# Fitting a helical minibinder to a tyrosine-type recombinase/integrase

The site on this Erysipelotrichales tyrosine-type recombinase/integrase poses a problem of mixed chemistry. Aliphatic and aromatic side chains lie among charged and polar ones on a largely helical surface, so a binder must cover the nonpolar groups without stranding the polar ones away from water.

The target sequence is: MHLLLKDLKNSKTEFQKKISLRNITLISVMFSTGIRVSELCNIKLKDIDLLEKKLKIFGKGSKERILYLGNSNVVQLCQMYLTYNNTCKKNEYFFLNKFNKKLSEQTVRILLKKIESELELSTHITPHMFRHTFATTLLEKGVDIRYIQNILGHSSISTTQIYTYVTYSKQKEILTNKNPINDYQLNI

The starting design, a 65-residue minibinder that meets the target with two helices, is: MSRSERRELEREIARVPRRLIRELDAAVRARRAASGGRPTTDDRFFEILVRVIVKLEDRFLRLID

Backbone model:
């Protein structure tokens, strides 16, 4: 009787480890790539090349893009998640739910709501915030908006939303240091 | 995979998120230094991300020996 109960506890613990590692991995991928939650859930095993650190993403319509996984810790998490789960060879999808089927977008949203509640955050955390912060951080780092749009897949992030993150201090810096009038000597 | 290999993999899984947490903490500190002390919405989200990853790592650590 005790051995049977111990076996049941061990199975539950192994299941919980797999889910915990999956959750760490998916959060890290979302933060490092800015992909939509739908794109995350649709990643297939054939679309991720961890040796070349490439991720093929299919966006709205038939458009695809290739993203580079530039952070070595994120690549390692992906490798470990595959190794730990060992059943991925028989599945079409990279991220799996507790029934070894495609992870749903709603499950990701529920996970974020649960973490939000457990940390007692005053701010909602949503998949869109990962993508939005990724985009605005690249903009702050001086990445041309056209490259940002390409990385995001010609996004649902509108031009207006991106421009609202051009802070007054950034405008001031541009108009002071990069003003065309700076190229002239005004002889008055 | 052997039991020994599985335990070593689990120890490595425990270490990798810590490295990621340290990278994010460094990014938070750099952002605070650059902003002159006024956090932006993005600065606050980075701080939240650190807490999220720490929470998830702690959950994994409680599940392993």
């Amino acid at each position: 009787m005790h051995l049977l109960l111990k076996d049941l506890k061990n199975s539950k613990t192994e299941f919980q480890k797999k889910i915990s590692l999956r959750n760490i991995t998916l959060i890290s991928v979302m933060f490092s790539t800015g992909i939509r939650v739908s794109e995350l859930c649709n990643i297939k095993l054939k679309d991720i090349d961890l040796l070349e650190k490439k991720l093929k993403i299919f966006g709205k319509g038939s458009k695809e893009r290739i993203l580079y996984l530039g952070n070595s810790n994120v690549v390692q998490l992906c490798q470990m998640y595959l190794t730990y789960n060992n059943t991925c060879k028989k599945n079409e999808y990279f991220f799996l739910n507790k029934f070894n089927k495609k992870l749903s977008e709603q499950t990701v949203r529920i996970l974020l709501k649960k973490i939000e509640s457990e940390l007692e955050l005053s701010t909602h955390i949503t998949p869109h915030m990962f993508r939005h912060t990724f985009a605005t951080t690249l903009l702050e780092k001086g990445v041309d908006i056209r490259y940002i749009q390409n990385i995001l897949g010609h996004s649902s992030i509108s031009t207006t939303q991106i421009y609202t993150y051009v802070t007054y201090s950034k405008q001031k810096e541009i108009l002071t240091n990069k003003n065309p009038i700076n190229d002239y000597q005004l002889n008055i | 995979m052997s039991r020994s290999e599985r335990r070593e993999l689990e120890r490595e899984i425990a270490r990798v998120p810590r490295r990621l947490i340290r990278e994010l903490d460094a990014a938070v500190r750099a952002r605070r230094a650059a902003s002159g002390g006024r956090p932006t919405t993005d600065d606050r989200f980075f701080e939240i991300l650190v807490r999220v990853i720490v929470k998830l790592e702690d959950r994994f650590l409680r599940l392993i020996d």

All structures and binding effects described here come from computation, and none has been measured in a laboratory. Each step introduces mutations into the working design, the best binder so far, and is judged against it.

## The middle of the interface

The first step combines P17Y and R31V, and predicted affinity falls steeply. Binder Pro17 rests on target Ile24 and Leu77, and tyrosine keeps both while reaching Leu21. At position 31, valine cannot replace the arginine's salt bridge to target Glu140. Either the ring's bulk or the lost charge pair could be responsible, and both mutations are discarded.

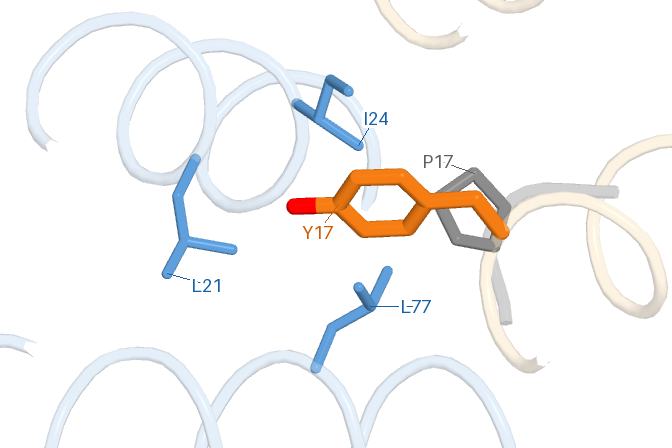
P17Y is shown beside target Leu21, Ile24 and Leu77, with the old side chain gray, the new one orange and target residues blue. Only one of the repeated predictions is pictured each time, with dashes for its possible hydrogen bonds; only those that persist from model to model count as bonds in the text.

Consider next L20Y with F46K. Relative to the working design, computed affinity is greatly lowered. Tyrosine at binder position 20 settles against target Asn73, which leucine only grazes. Lysine at 46 retains the phenylalanine's contact with target Phe31 but loses Thr133. A charge beside an aromatic ring may be costly to shield from water, though its effect is not isolated. Neither mutation is kept.

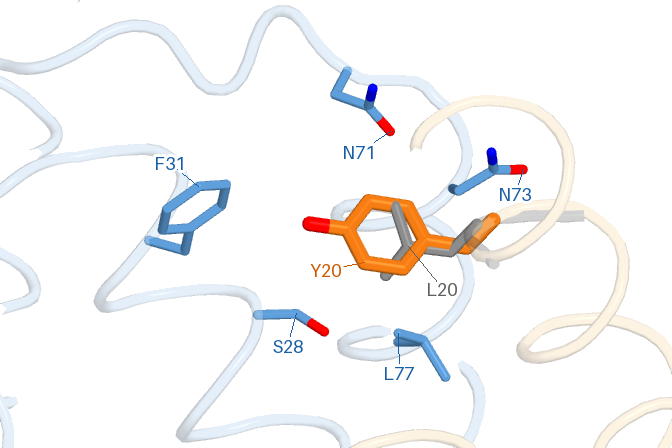
L20Y is shown with target Ser28, Phe31, Asn71, Asn73 and Leu77.

R51Y makes the modelled interaction weaker. Binder Arg51 lies against target Leu119 and donates a hydrogen bond to its backbone. Tyrosine preserves only the packing, which suggests that the hydrogen bond matters. Arginine stays.

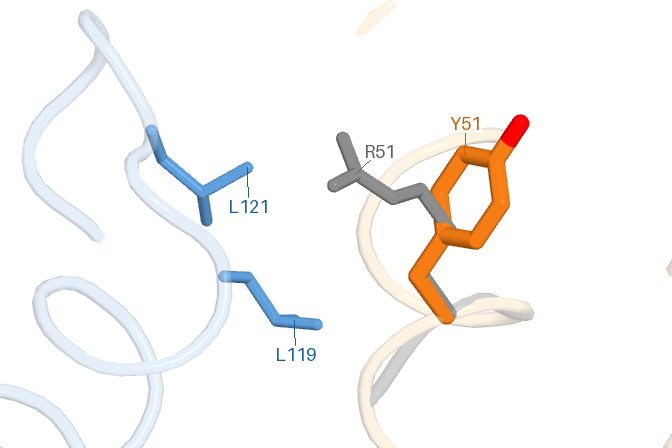
R51Y is shown with target Leu119 and Leu121.

With L56H in place, the binder is predicted to underperform the working design by a wide margin. Histidine keeps the leucine's contacts with target Asn23, Ile24 and Ile115, and adds a backbone hydrogen bond to Ser20. A polar ring between isoleucines probably sheds water without adequate compensation, so leucine is retained.

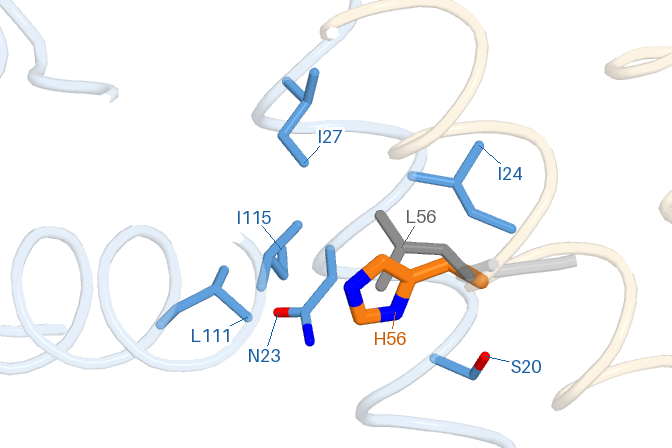
L56H is shown with target Ser20, Asn23, Ile24, Ile27, Leu111 and Ile115.

## Along the binder's second helix

T41R appears to help binding in the prediction and enters the working design. Binder Thr41 has no persistent partner, while the longer arginine just brushes target Met129 and His132. Such light contact does little to explain the gain.

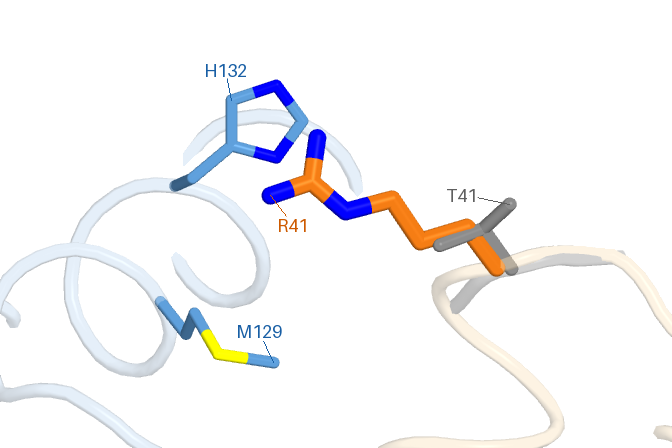
T41R is shown with target Met129 and His132.

Once R41A is in the sequence, expected affinity is lower. Alanine no longer reaches target Met129 or His132. Since both short residues fare worse than arginine, its reach or its charge presumably contributes, and it remains.

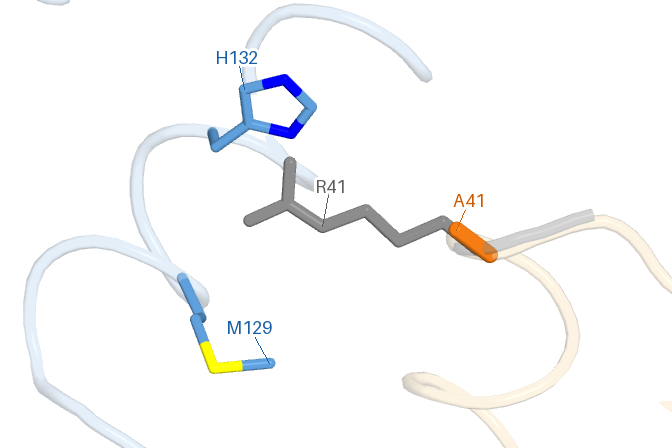
R41A is shown with target Met129 and His132.

For K55Y, the prediction is an improvement, and the mutation is carried forward. Binder Lys55 lies across target Glu118 and Leu119, and tyrosine extends that coverage to Ile115. A ring with a polar tip is a plausible match for a place where nonpolar surface meets a carboxylate.

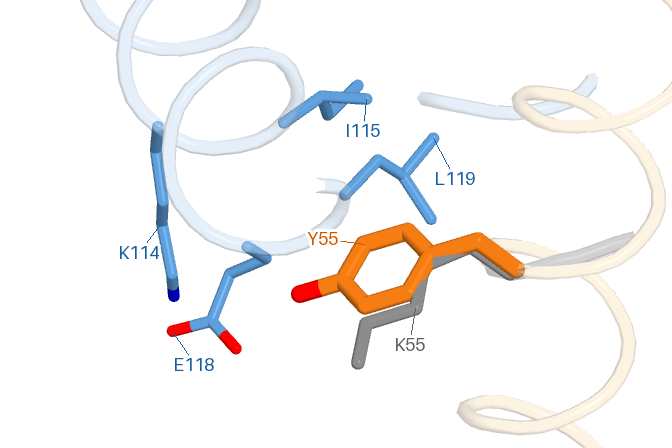
K55Y is shown with target Lys114, Ile115, Glu118 and Leu119.

In the case of V52I, computed affinity is neither clearly raised nor lowered. Isoleucine maintains the valine's contact with target Ile115 and also reaches Ile27. There seems to be room for the extra carbon but no reward for it, and valine stays.

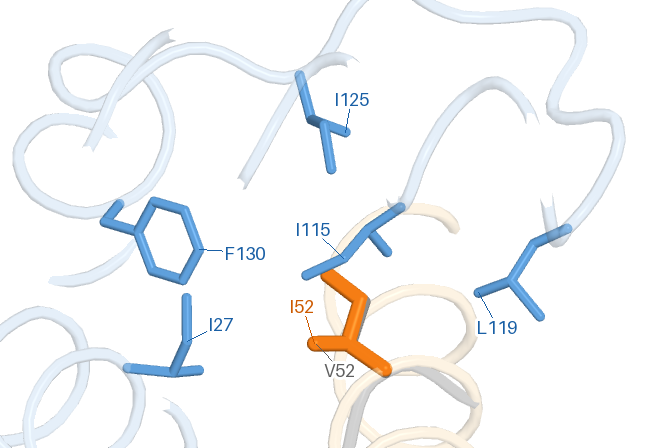
V52I is shown with target Ile27, Ile115, Leu119, Ile125 and Phe130.

Together, L49A and V52Q make the predicted interaction much weaker. Alanine at binder position 49 still touches target Phe31 but loses Phe130, and glutamine at 52 places an amide against target Ile27 and Ile115. Isoleucine meets the same partners without penalty, so polarity is a likely liability, as is the space left by the missing leucine. Their shares cannot be separated, and both mutations are dropped.

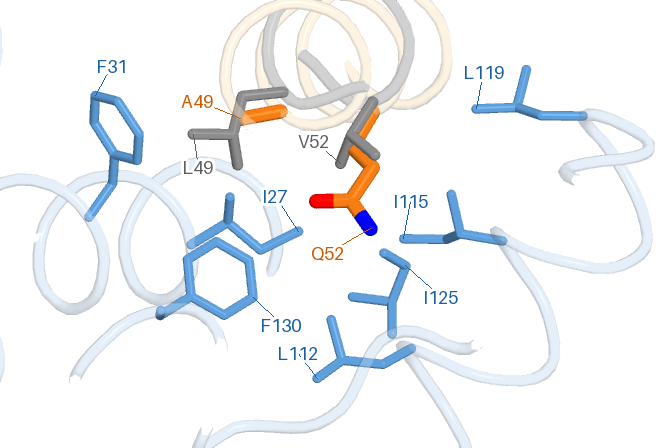
V52Q and L49A are shown with target Ile27, Phe31, Leu112, Ile115, Leu119, Ile125 and Phe130.

## The first helix and the Glu118 edge

Carrying L24G, the binder underperforms the working design in the model. Binder Leu24 packs against target Phe31, and glycine has no side chain to offer. Farther along the helix, binder Ile13 also loses target Leu21 and Tyr84, consistent with glycine loosening the helix. Leucine is kept.

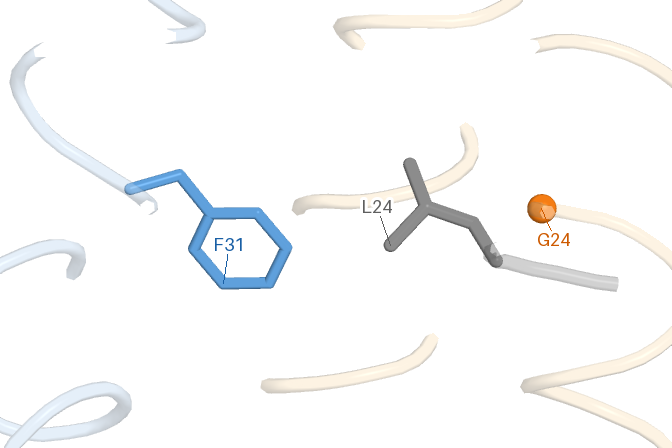
L24G is shown with target Phe31.

Y55N seems neutral for predicted binding. Asparagine holds only target Leu119, giving up Ile115 and Glu118, while binder Arg59 regains a salt bridge to Glu118. That pairing may compensate, but the ring is evidently not essential. The working design retains tyrosine.

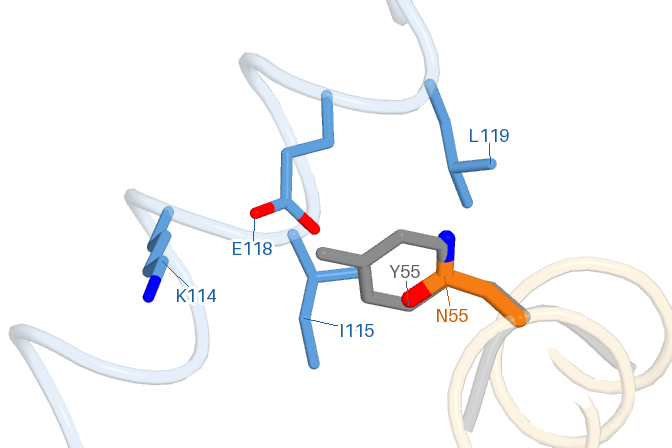
Y55N is shown with target Lys114, Ile115, Glu118 and Leu119.

After E10K, expected affinity is essentially unchanged. Binder Glu10 forms a salt bridge with target Lys17 and a hydrogen bond with Tyr84, but also sits near the like charge of Glu14. Lysine makes no lasting contact. The lost attraction and the relieved repulsion may roughly cancel, and glutamate stays.

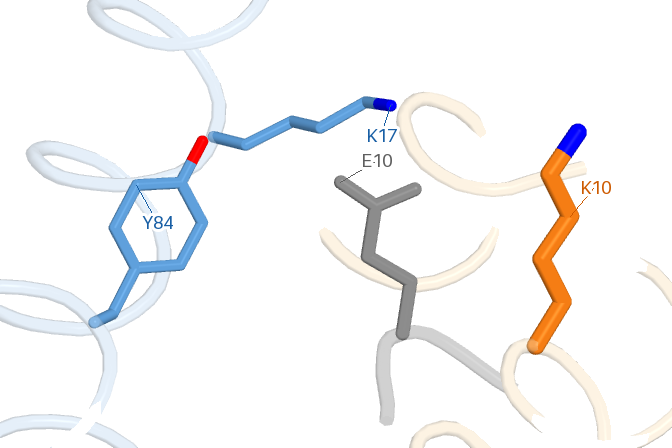
E10K is shown with target Lys17 and Tyr84.

For E12A, the prediction shows no real departure from the working design. Binder Glu12 leans on target Met80, which alanine scarcely reaches. That contact appears dispensable, but with nothing gained the mutation is not adopted.

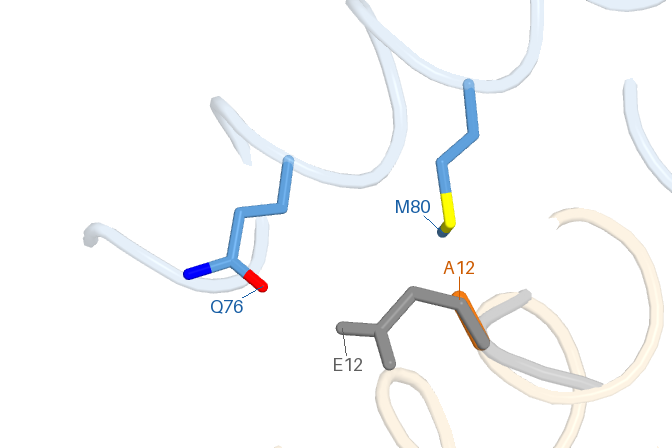
E12A is shown with target Gln76 and Met80.

## Target Ile24 and the polar rim

Consider P17M with E57M. Computed affinity is raised, and both join the working design. Methionine at binder position 17 keeps target Ile24 but gives up Leu77, while methionine at 57 packs against Ile24, which glutamate only skims. Flexible nonpolar chains may suit this isoleucine, and removing a nearby charge or a helical proline could also help. Neither mutation can be credited alone.

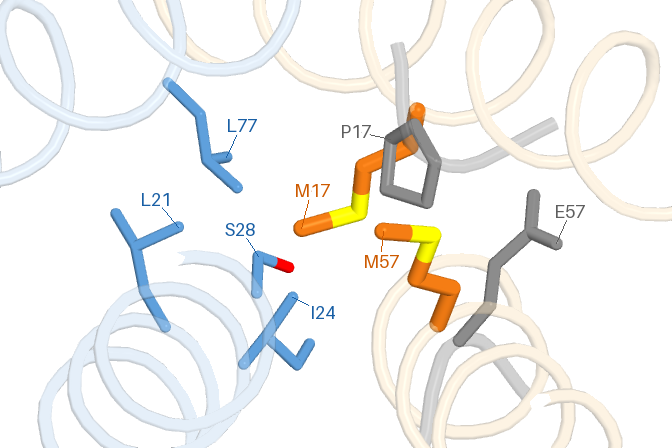
P17M and E57M are shown with target Leu21, Ile24, Ser28 and Leu77.

E10S and R59E jointly weaken the modelled interaction and are set aside. Serine at binder position 10 keeps only faint contact with target Lys17 and Tyr84. Glutamate at 59 abolishes the salt bridge to target Glu118 and matches that residue's charge. Because E10K is tolerated, suspicion falls on position 59, although it is not tested alone.

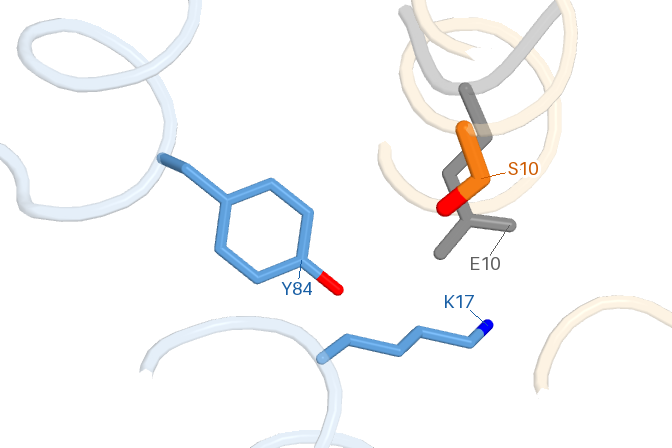
E10S is shown with target Lys17 and Tyr84.

With R6K and Y55K in place, the binder is predicted roughly to match the working design. Lysine at 6 preserves the arginine's salt bridge to target Glu14 and its contact with Tyr84. Lysine at 55 keeps target Leu119 but loses Ile115 and the tyrosine's hydrogen bond to Glu118. The earlier advantage of tyrosine may therefore depend on context, or be offset here by R6K. Neither mutation is taken up.

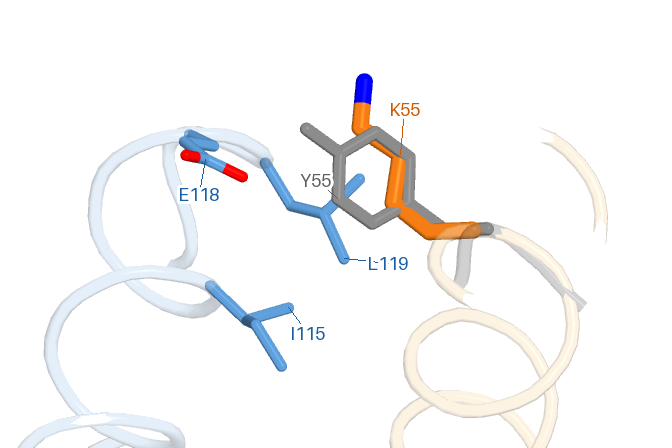
Y55K is shown with target Ile115, Glu118 and Leu119.

R19T seems to leave computed binding about where it is. Threonine still rests on target Asn73 but lacks the arginine's hydrogen bonds to Asn73 and Gln76. Water can probably satisfy these amides about as well. Arginine remains.

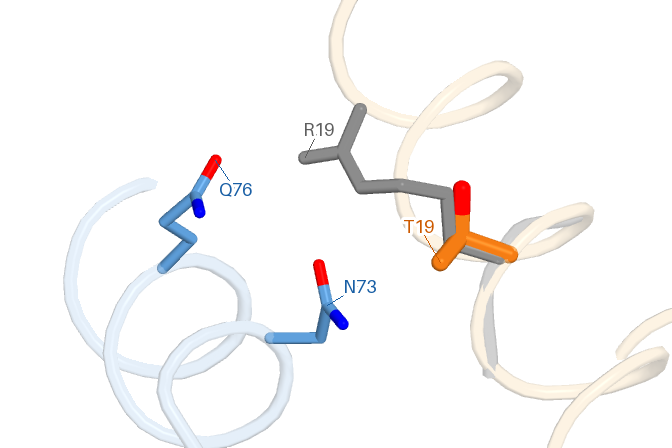
R19T is shown with target Asn73 and Gln76.

Once D42Q is introduced, expected affinity is about the same. Glutamine keeps the aspartate's contact with target Thr136 and loses its hydrogen bond to His132. That bond seems to add little on balance, and aspartate stays.

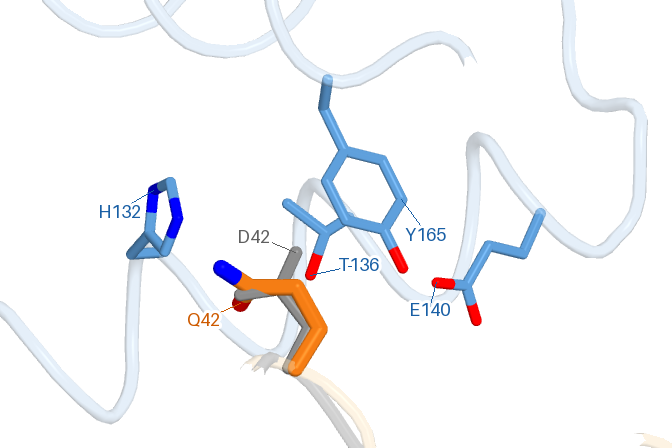
D42Q is shown with target His132, Thr136, Glu140 and Tyr165.

## What the target asks of a binder

The best design carries P17M, T41R, K55Y and E57M. It is predicted to bind far better than the starting design, with a confidently modelled interface.

Its sequence is: MSRSERRELEREIARVMRRLIRELDAAVRARRAASGGRPTRDDRFFEILVRVIVYLMDRFLRLID

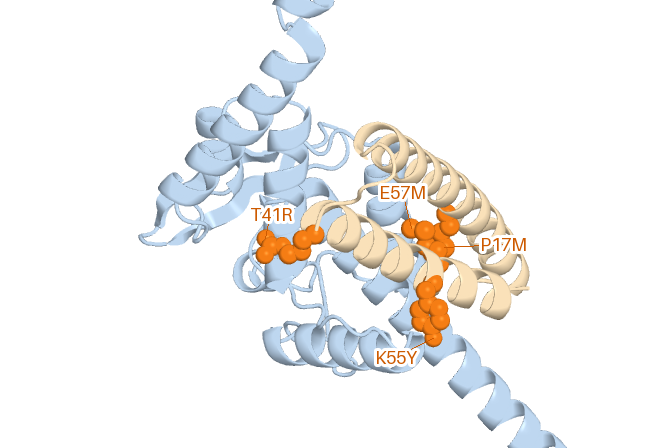
The final complex is shown with the target pale blue, the binder pale orange and the side chains that differ from the start as orange spheres.

The predictions favor a continuous nonpolar core. Binder Leu24 should cover target Phe31, and Leu56 should lie between target Ile24 and Ile115. Mutations made in pairs also point, less firmly, to large hydrophobic residues at binder positions 46 and 49 beside target Phe31, and to methionines at 17 and 57 against target Ile24. Binder position 52 accepts valine or isoleucine.

Around this core, the models prefer arginine at binder position 51 for the backbone of target Leu119, at 41 near target Met129 and His132, and probably at 59 opposite target Glu118. Tyrosine serves at binder position 55 without being required, and positions 6, 10, 12, 19 and 42 tolerate the substitutions noted above, although E10S remains in doubt.

The changes to avoid, by these predictions, are polar or charged groups in the core, shortened hydrophobic anchors, glycine at binder position 24 and, more tentatively, tyrosine at 17 or 20 and an acid facing target Glu118. Added contact is no guarantee of predicted gain, because the side chain making it must also suit the surface it covers.